Designing a nanobody against a putative D-mannonate oxidoreductase

The target is a putative D-mannonate oxidoreductase from Enterobacteriaceae, and the sequence used here may be just one domain of it.

Target sequence: MQNTLLTAKATLPGYDRNKLVPRIVHLGFGAFHRAHQAVYADILAAEHGSDWGYTEVNLIGGEQQIADLNHQDKLYTVAEMSADAWTARVVGVVKQALHAQVDGLETVLEAMCEPQVAIISLTITEKGYCHSPATGELMLDTR

Starting nanobody (VHH): DVQLVESGGGLVQPGGSLRLSCAASESIERIFSLAWYRQGPGEQRELVAVITRGGSTKYADSVKGRFTISRDNAKNMVYLLMSNLRPEDTAVYYCNRKNFSPWGQGTQVTVSS

The two are predicted to dock like this:
């Protein structure tokens, strides 16, 4: 059983997750994306009425990470530190989670081609590029 | 967003048959993979059958040869025909896209003598 003091500081999604549309397909469900980009989308959903959600995809590696995300109904927790306290945010903007090696590359490509998808984004190393036509400059999440 | 609503569950005796229906709120013609899942009492939800846009199917080993998934794009329907039902098939059955949230209410199938 989890420590109740820690769970008492958790922020649950304050919006109706059923209204989210997976408008962004993100390749590489990595720590930076989880802690920053997806949290930003979560804040927009909670505070500004955004309906923008994510399909999260891993292409190589991280099979268990995607499996775990699916077992927890696409919810995950980010620790938020302030000068006064630790709080936890439950991020609720993930609508679908896929792994190319588990679900098949065809399934991933089909998800990317869905008509509601507006942005393809990815986590790249310093040697890679994001080629999304809508978010190239906003994809500086890789540093 | 496409809403999927399950129906057709009920009480059936072992060895019986049942057809589940899944009605979509919008066209399913462009949805690539549709699936039936089930969740028994105290169990995790498990994949039962998948049908692709092209009509290819895949089944869990526990139901292979007894269950048939189909889709009717013109009627916006997905079906699960269940034959030779066993008590262990008792579960709430869900229709959904693969690894997608949220889940519908599901439809209860109870196989009992």
């Amino acid at each position: 059983m989890q420590n109740t003091l820690l769970t008492a500081k958790a922020t649950l999604p304050g919006y109706d997750r059923n209204k989210l549309v997976p408008r962004i397909v993100h390749l590489g469900f990595g720590a930076f994306h989880r802690a920053h980009q997806a949290v930003y989308a979560d804040i927009l959903a909670a505070e500004h009425g955004s309906d923008w959600g994510y399909t999260e995809v891993n292409l190589i590696g991280g099979e268990q990470q995607i499996a775990d995300l699916n077992h927890q109904d696409k919810l995950y927790t980010v620790a938020e530190m302030s000068a006064d306290a630790w709080t936890a945010r439950v991020v609720g903007v993930v609508k679908q989670a896929l792994h190319a090696q588990v679900d098949g590359l065809e399934t991933v490509l089909e998800a990317m081609c869905e008509p509601q998808v507006a942005i393809i984004s990815l986590t790249i190393t310093e040697k890679g590029y994001c080629h999304s036509p809508a978010t190239g400059e906003l994809m500086l999440d890789t540093r | 967003d496409v809403q999927l609503v399950e129906s057709g569950g009920g009480l059936v005796q072992p060895g019986g048959s049942l057809r589940l229906s899944c009605a979509a709120s919008e066209s399913i013609e462009r949805i690539f993979s549709l699936a039936w899942y089930r969740q028994g009492p105290g169990e995790q939800r498990e994949l039962v059958a998948v049908i692709t846009r092209g009509g290819s199917t895949k089944y869990a080993d526990s139901v292979k040869g007894r269950f048939t998934i189909s889709r009717d794009n013109a009627k916006n329907m997905v079906y699960l025909l269940m034959s030779n039902l066993r008590p262990e098939d008792t579960a709430v059955y869900y229709c959904n896209r693969k690894n997608f949230s949220p889940w519908g209410q599901g439809t209860q199938v109870t196989v009992s003598s």

The site comprises a short target strand, Q96 to L98, and the helices and loops nearby, which carry basic K74 and K95 and acidic D73, D103, E110 and E114. Numbering runs sequentially along each chain and follows no antibody scheme. No experiment stands behind these structures or binding outcomes; all are predictions.

The starting binder engages mostly through CDR3, whose residues 98 to 102 meet the strand and its surroundings, while F32 in CDR1 rests against target E110. Each step mutates the best design so far, called the parent.

1. When N99I is applied in CDR3, predicted binding weakens. The parent's N99 lies against target N70 and hydrogen bonds to D103 and, through its backbone, K74. The variant cannot be placed reliably, but isoleucine has no polar side-chain group to offer D103, which may explain the loss. The parent stays.

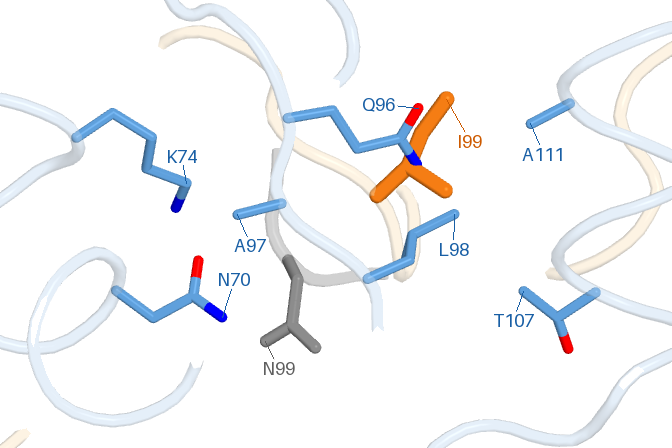
N99I overlaid on the parent's pose near target N70, K74 and A97, with the old side chain gray, the new one orange and target residues blue. Here and below, any dashes link polar atoms that lie close in one sampled model; the discussion ignores those that don't recur across predictions.

2. With S101E in CDR3, modelled binding holds about steady. Serine hydrogen bonds to target K74, whereas glutamate forms a salt bridge with it and keeps the backbone bonds to K95. The new charge also sits near target D73, so repulsion may cancel the gain. The mutation is not kept.

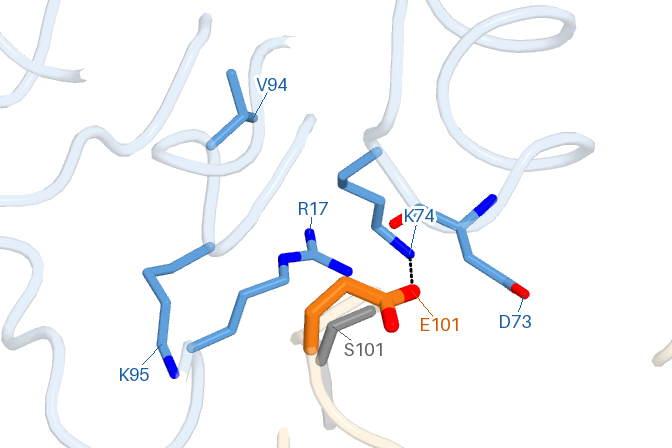
S101E beside target D73, K74 and K95.

3. Carrying F100W in CDR3, the binder is predicted to bind much as before. Either ring rests against target P22, K95 and Q96, suggesting that this surface accepts both sizes of aromatic. Binder N99 and S101 gain hydrogen bonds to the target backbone without evident benefit, and the parent stands.

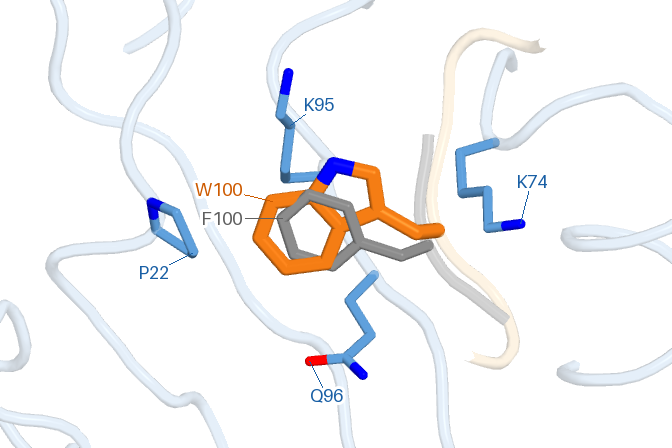
F100W beside target P22, K95 and Q96.

4. Against the parent, K58R in CDR2 with K98A and S101E in CDR3 wins on predicted binding. K58 has no lasting contact, but R58 hydrogen bonds to the backbone of target Q101 and V102 and leans on G104. A98 gives up packing against target D103 while keeping its backbone bond to Q96, and E101 again pairs with K74. Binder S33 also gains contacts with target T107 and E110. Arginine's broad hydrogen-bonding tip plausibly helps, though no single mutation can take the credit. All three carry forward.

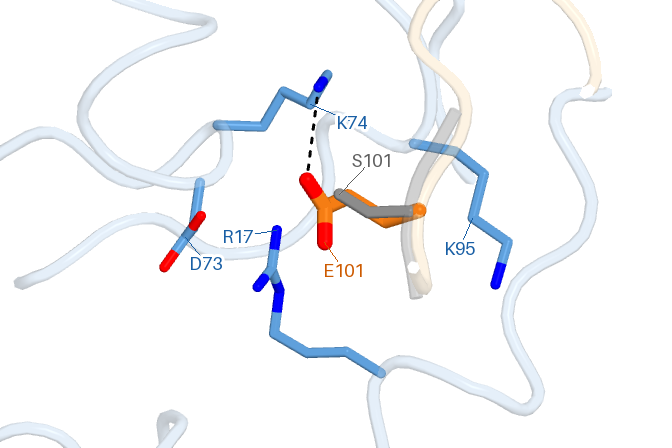
S101E among target R17, D73, K74 and K95.

5. When S33F in CDR1 is applied with V50R and R58L in CDR2, binding is expected to weaken greatly. In the parent, S33 hydrogen bonds to target E110 and sits against T107, V50 grazes D103 and T107, and R58 bonds to the target backbone. No dependable pose emerges. Added bulk near the helix and lost hydrogen bonds are both possible causes, and the set is dropped.

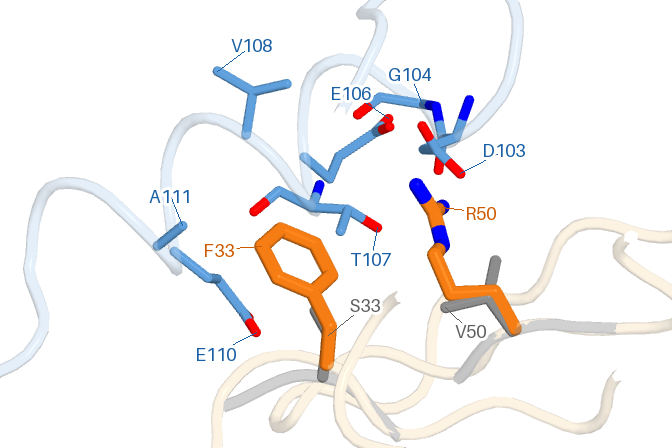
S33F and V50R overlaid on the parent's pose near target D103, T107 and E110.

6. With P102Q in CDR3, modelled binding drops sharply. P102 only brushes target N18 and K95, so its contacts do not explain why the variant has no convincing placement. Proline restricts its own backbone and may hold the preceding residues in their binding shape. The parent keeps it.

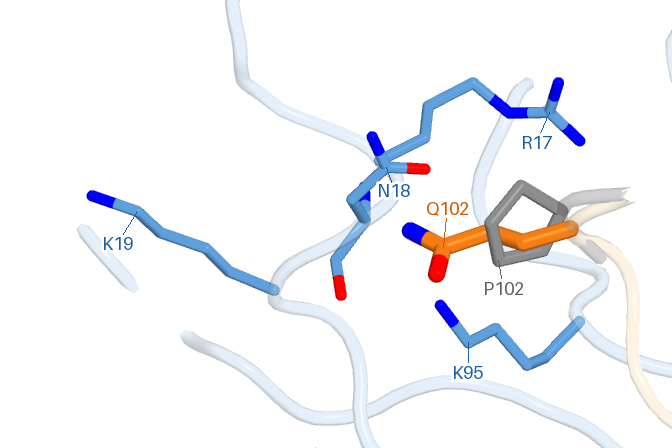
P102Q overlaid on the parent's pose near target N18 and K95.

7. Carrying R58L alone, the binder is predicted to bind far less readily. Leucine's side chain cannot replace arginine's hydrogen bonds to the backbone of target Q101 and V102, a likely reason, although the variant's pose is uncertain. This mutation by itself could account for the loss in step 5, so S33F and V50R remain unjudged. R58 stays.

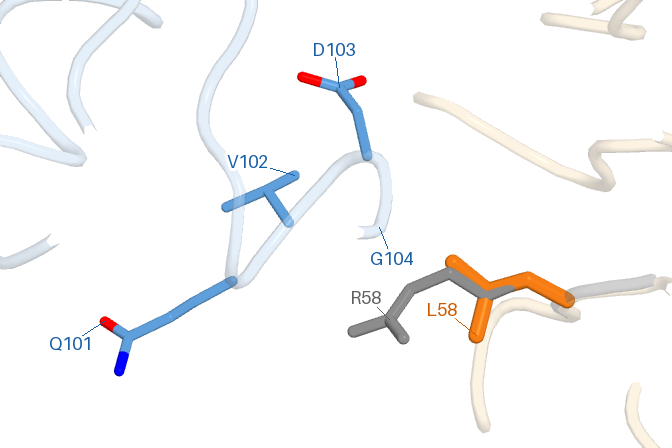
R58L overlaid on the parent's pose near target Q101, V102 and G104.

8. Against the parent, S33Q, G54N and N99H, one in each CDR, lose heavily on predicted binding. The parent's S33 fits against target T107 and E110, G54 skims E110, and N99 meets N70 while pairing backbones with A97. Every replacement is larger, so crowding is plausible, but there is no trustworthy pose to locate it. None is kept.

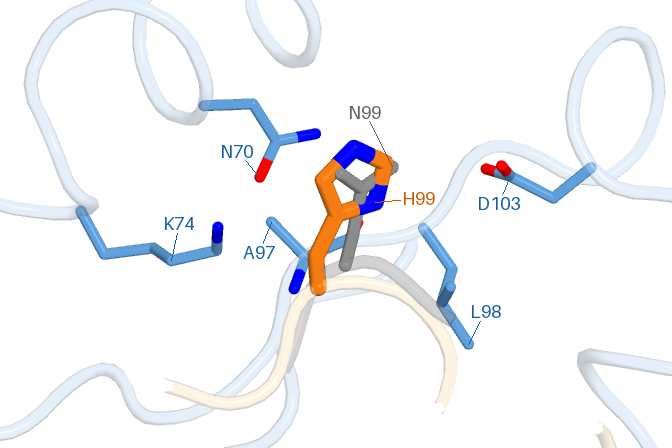
N99H overlaid on the parent's pose near target N70, A97 and D103.

9. When F32G is applied in CDR1, predicted binding strengthens. The phenyl ring lies against target E110, C113 and E114, whereas glycine only just reaches the glutamates. Less packing is no explanation in itself. Perhaps a bulky nonpolar ring suits this acidic patch poorly, or glycine lets the loop settle more comfortably. F32G carries forward.

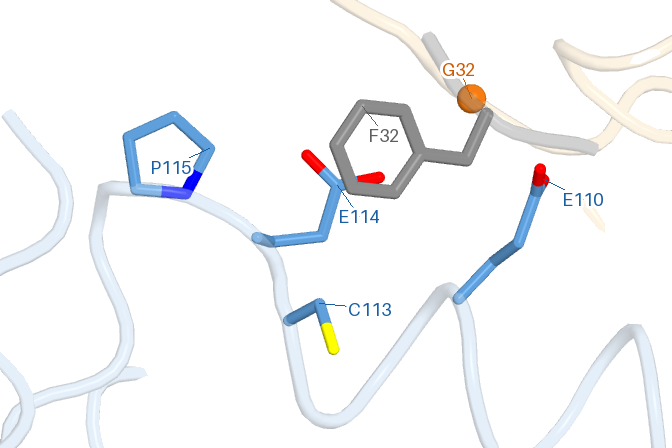
F32G beside target E110, C113 and E114.

10. With G54I in CDR2 and F100W in CDR3, modelled binding rises. I54 grazes target E110 as glycine does, and W100 keeps the ring's partners P22, K95 and Q96. The gains appear elsewhere: binder D1 forms a salt bridge with target K95, binder R30 meets P115, and binder N99 hydrogen bonds to D103. Since F100W alone ties in step 3, the benefit could reflect I54, the pairing or the changed parent. Both carry forward.

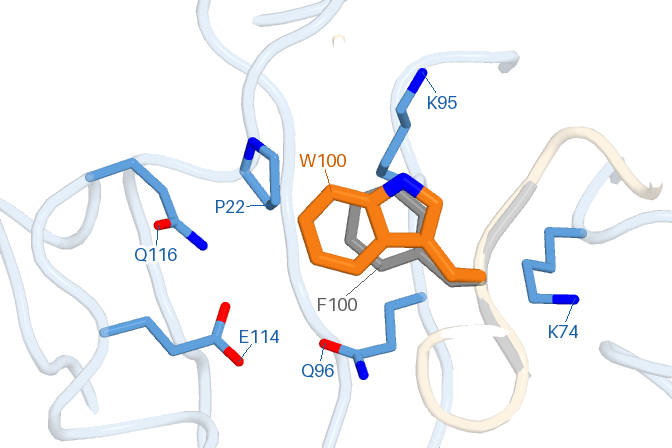
F100W among target P22, K95, Q96 and Q116.

11. Carrying R53Y and R58Y in CDR2, the binder is expected to bind much less readily. In this parent, R53 makes a backbone hydrogen bond to target E110, and R58 now only skims D103, G104 and E106. The variant cannot be positioned with confidence. Removing positive charges beside so acidic a surface may cost attraction even where direct contact is light. Both arginines stay.

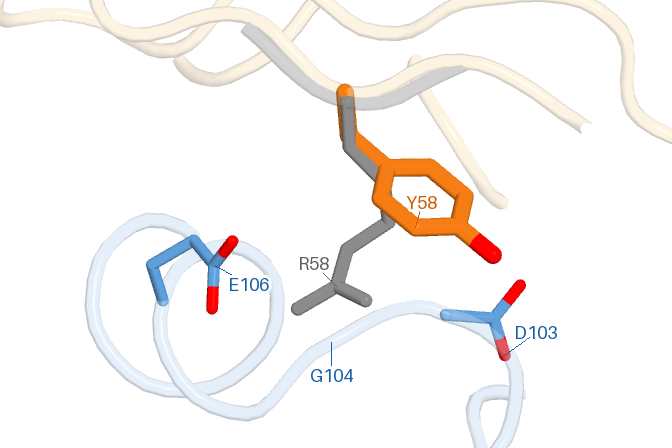
R58Y overlaid on the parent's pose near target D103, G104 and E106.

12. Against the parent, I31L in CDR1 with R58K in CDR2 roughly ties on predicted binding. Leucine, like isoleucine, hardly reaches target E114, while K58 hydrogen bonds to the backbone of target V102. Read alongside step 7, this suggests that position 58 needs a positive hydrogen-bond donor more than arginine specifically. The parent is unchanged.

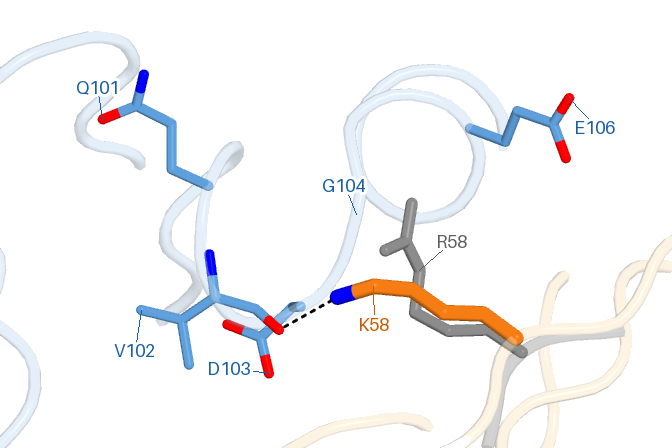
R58K beside target V102, D103, G104 and E106.

13. When I54D, R58K and W100H are applied, computed binding weakens. D54 puts a negative charge near target E110, K58 again bonds to the V102 backbone, and H100 meets tryptophan's partners with a smaller ring. Binder D1, R30 and P102 lose their contacts with target K95, P115 and N18, respectively. As R58K appears tolerated in step 12, repulsion or the smaller ring is the likelier cause. The set is discarded.

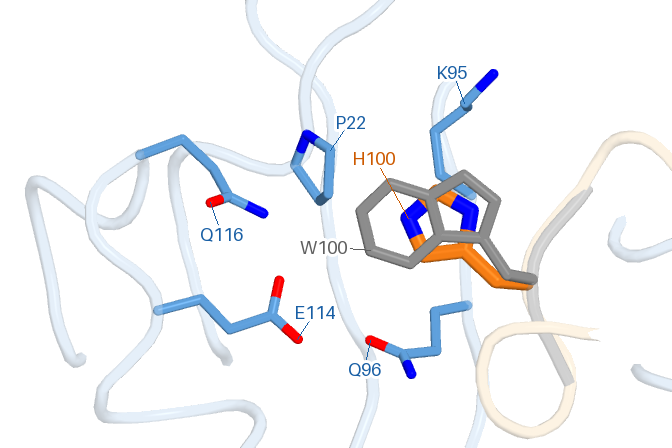
W100H beside target P22, K95 and Q96.

14. With R58H in CDR2 and E101Q in CDR3, modelled binding falls steeply. The binder shifts, leaving H58 without a stable partner. Q101 merely brushes target N18, giving up glutamate's salt bridge to K74 and backbone bonds to K95, and binder N99 loses its bond to K74. Uncharged serine serves about as well as glutamate in step 2, so the lost charge at 101 is probably not the whole story. Neither mutation is kept.

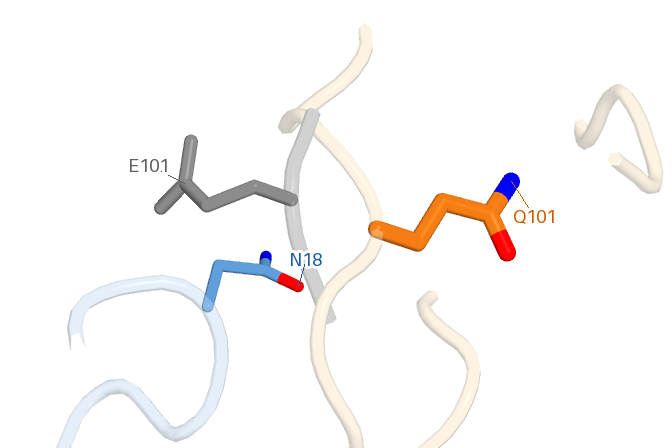
E101Q near target N18, with the parent overlaid on the new pose.

15. Carrying G32V, V50T and R97P, one in each CDR, the binder is predicted to bind far less readily. The parent's G32 backbone hydrogen bonds to target E114, V50 lightly touches T107, and R97 combines a salt bridge to E114 with a backbone bond to Q96. Proline lacks both the charge and a backbone NH, and valine returns bulk to position 32. Either could matter, but no reliable pose is found. The parent stands.

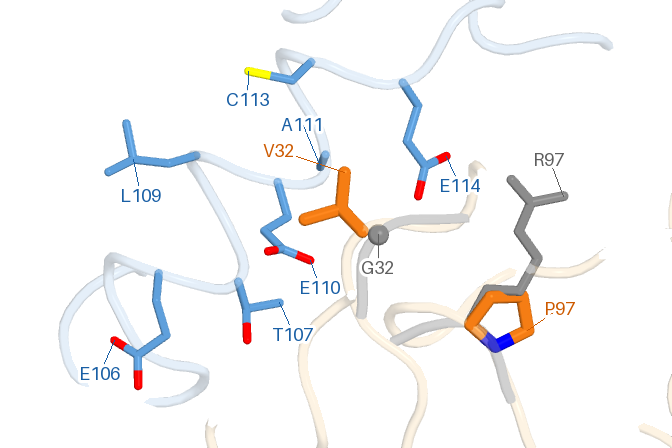
G32V and R97P overlaid on the parent's pose near target E110, C113 and E114.

16. Against the parent, I31S, R53A and W100R lose by a wide margin on predicted binding. The parent's I31 grazes target E114, R53 bonds through its backbone to E110, and W100 covers P22, K95 and Q96. The new pose is unresolved, but the set removes a positive charge near acidic residues and adds one near target K95, both plausibly unfavorable. It is set aside.

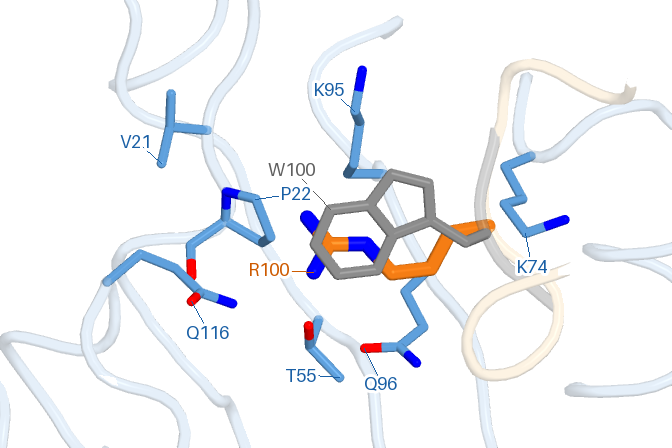
W100R overlaid on the parent's pose near target P22, K95 and Q96.

17. When I54R in CDR2 is applied with R97Q and N99T in CDR3, binding is expected to weaken severely. I54 has little contact to lose, but Q97 cannot keep the salt bridge to target E114. Branched threonine may also fit poorly where N99 links target N70, K74, A97 and D103. With no credible pose, these remain inferences, and the parent is retained.

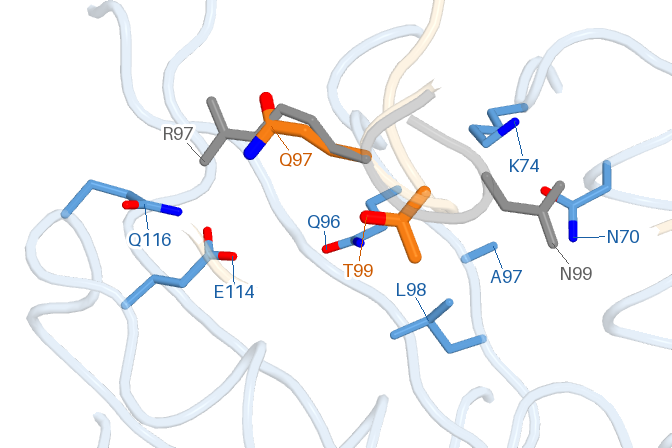
N99T and R97Q overlaid on the parent's pose near target N70, K74, Q96 and E114.

The best design overall comes from step 10 and carries F32G, G54I, K58R, K98A, F100W and S101E. Its predicted binding is far better than the starting design's, and its interface is modelled with moderate confidence.

Final sequence: DVQLVESGGGLVQPGGSLRLSCAASESIERIGSLAWYRQGPGEQRELVAVITRIGSTRYADSVKGRFTISRDNAKNMVYLLMSNLRPEDTAVYYCNRANWEPWGQGTQVTVSS

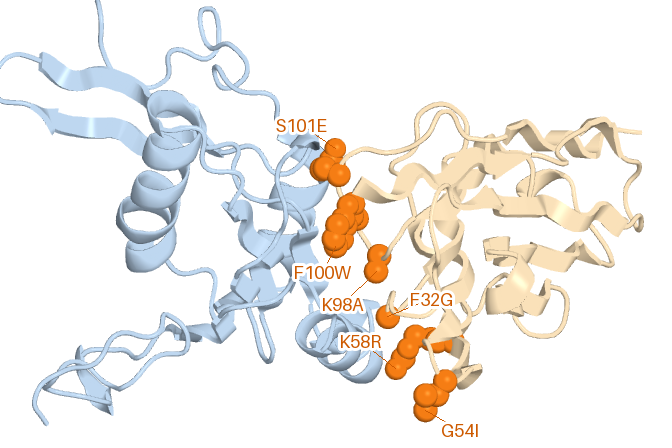
The final complex, with the target pale blue, the binder pale orange and side chains that differ from the start as orange spheres.

The predictions favor a binder whose CDR3 makes backbone hydrogen bonds along target K95 to A97. Within that loop, they favor arginine at 97 facing target E114, asparagine at 99 near N70 and D103, phenylalanine or tryptophan at 100 against P22, serine or glutamate at 101 beside K74, and proline at 102. Alanine suffices at binder position 98.

Toward the acidic helix, they favor glycine at binder position 32 and arginine or lysine at 58. Small, polar S33 and positive R53 also look worth keeping, although they, like R97, are only ever mutated in combination. The clearest things to avoid are aliphatic replacements at 58 or 99, a bulky ring at 32 and glutamine in place of P102. Less certainly, the predictions disfavor like charges facing each other, such as an acid at 54 near target E110 or arginine at 100 near target K95.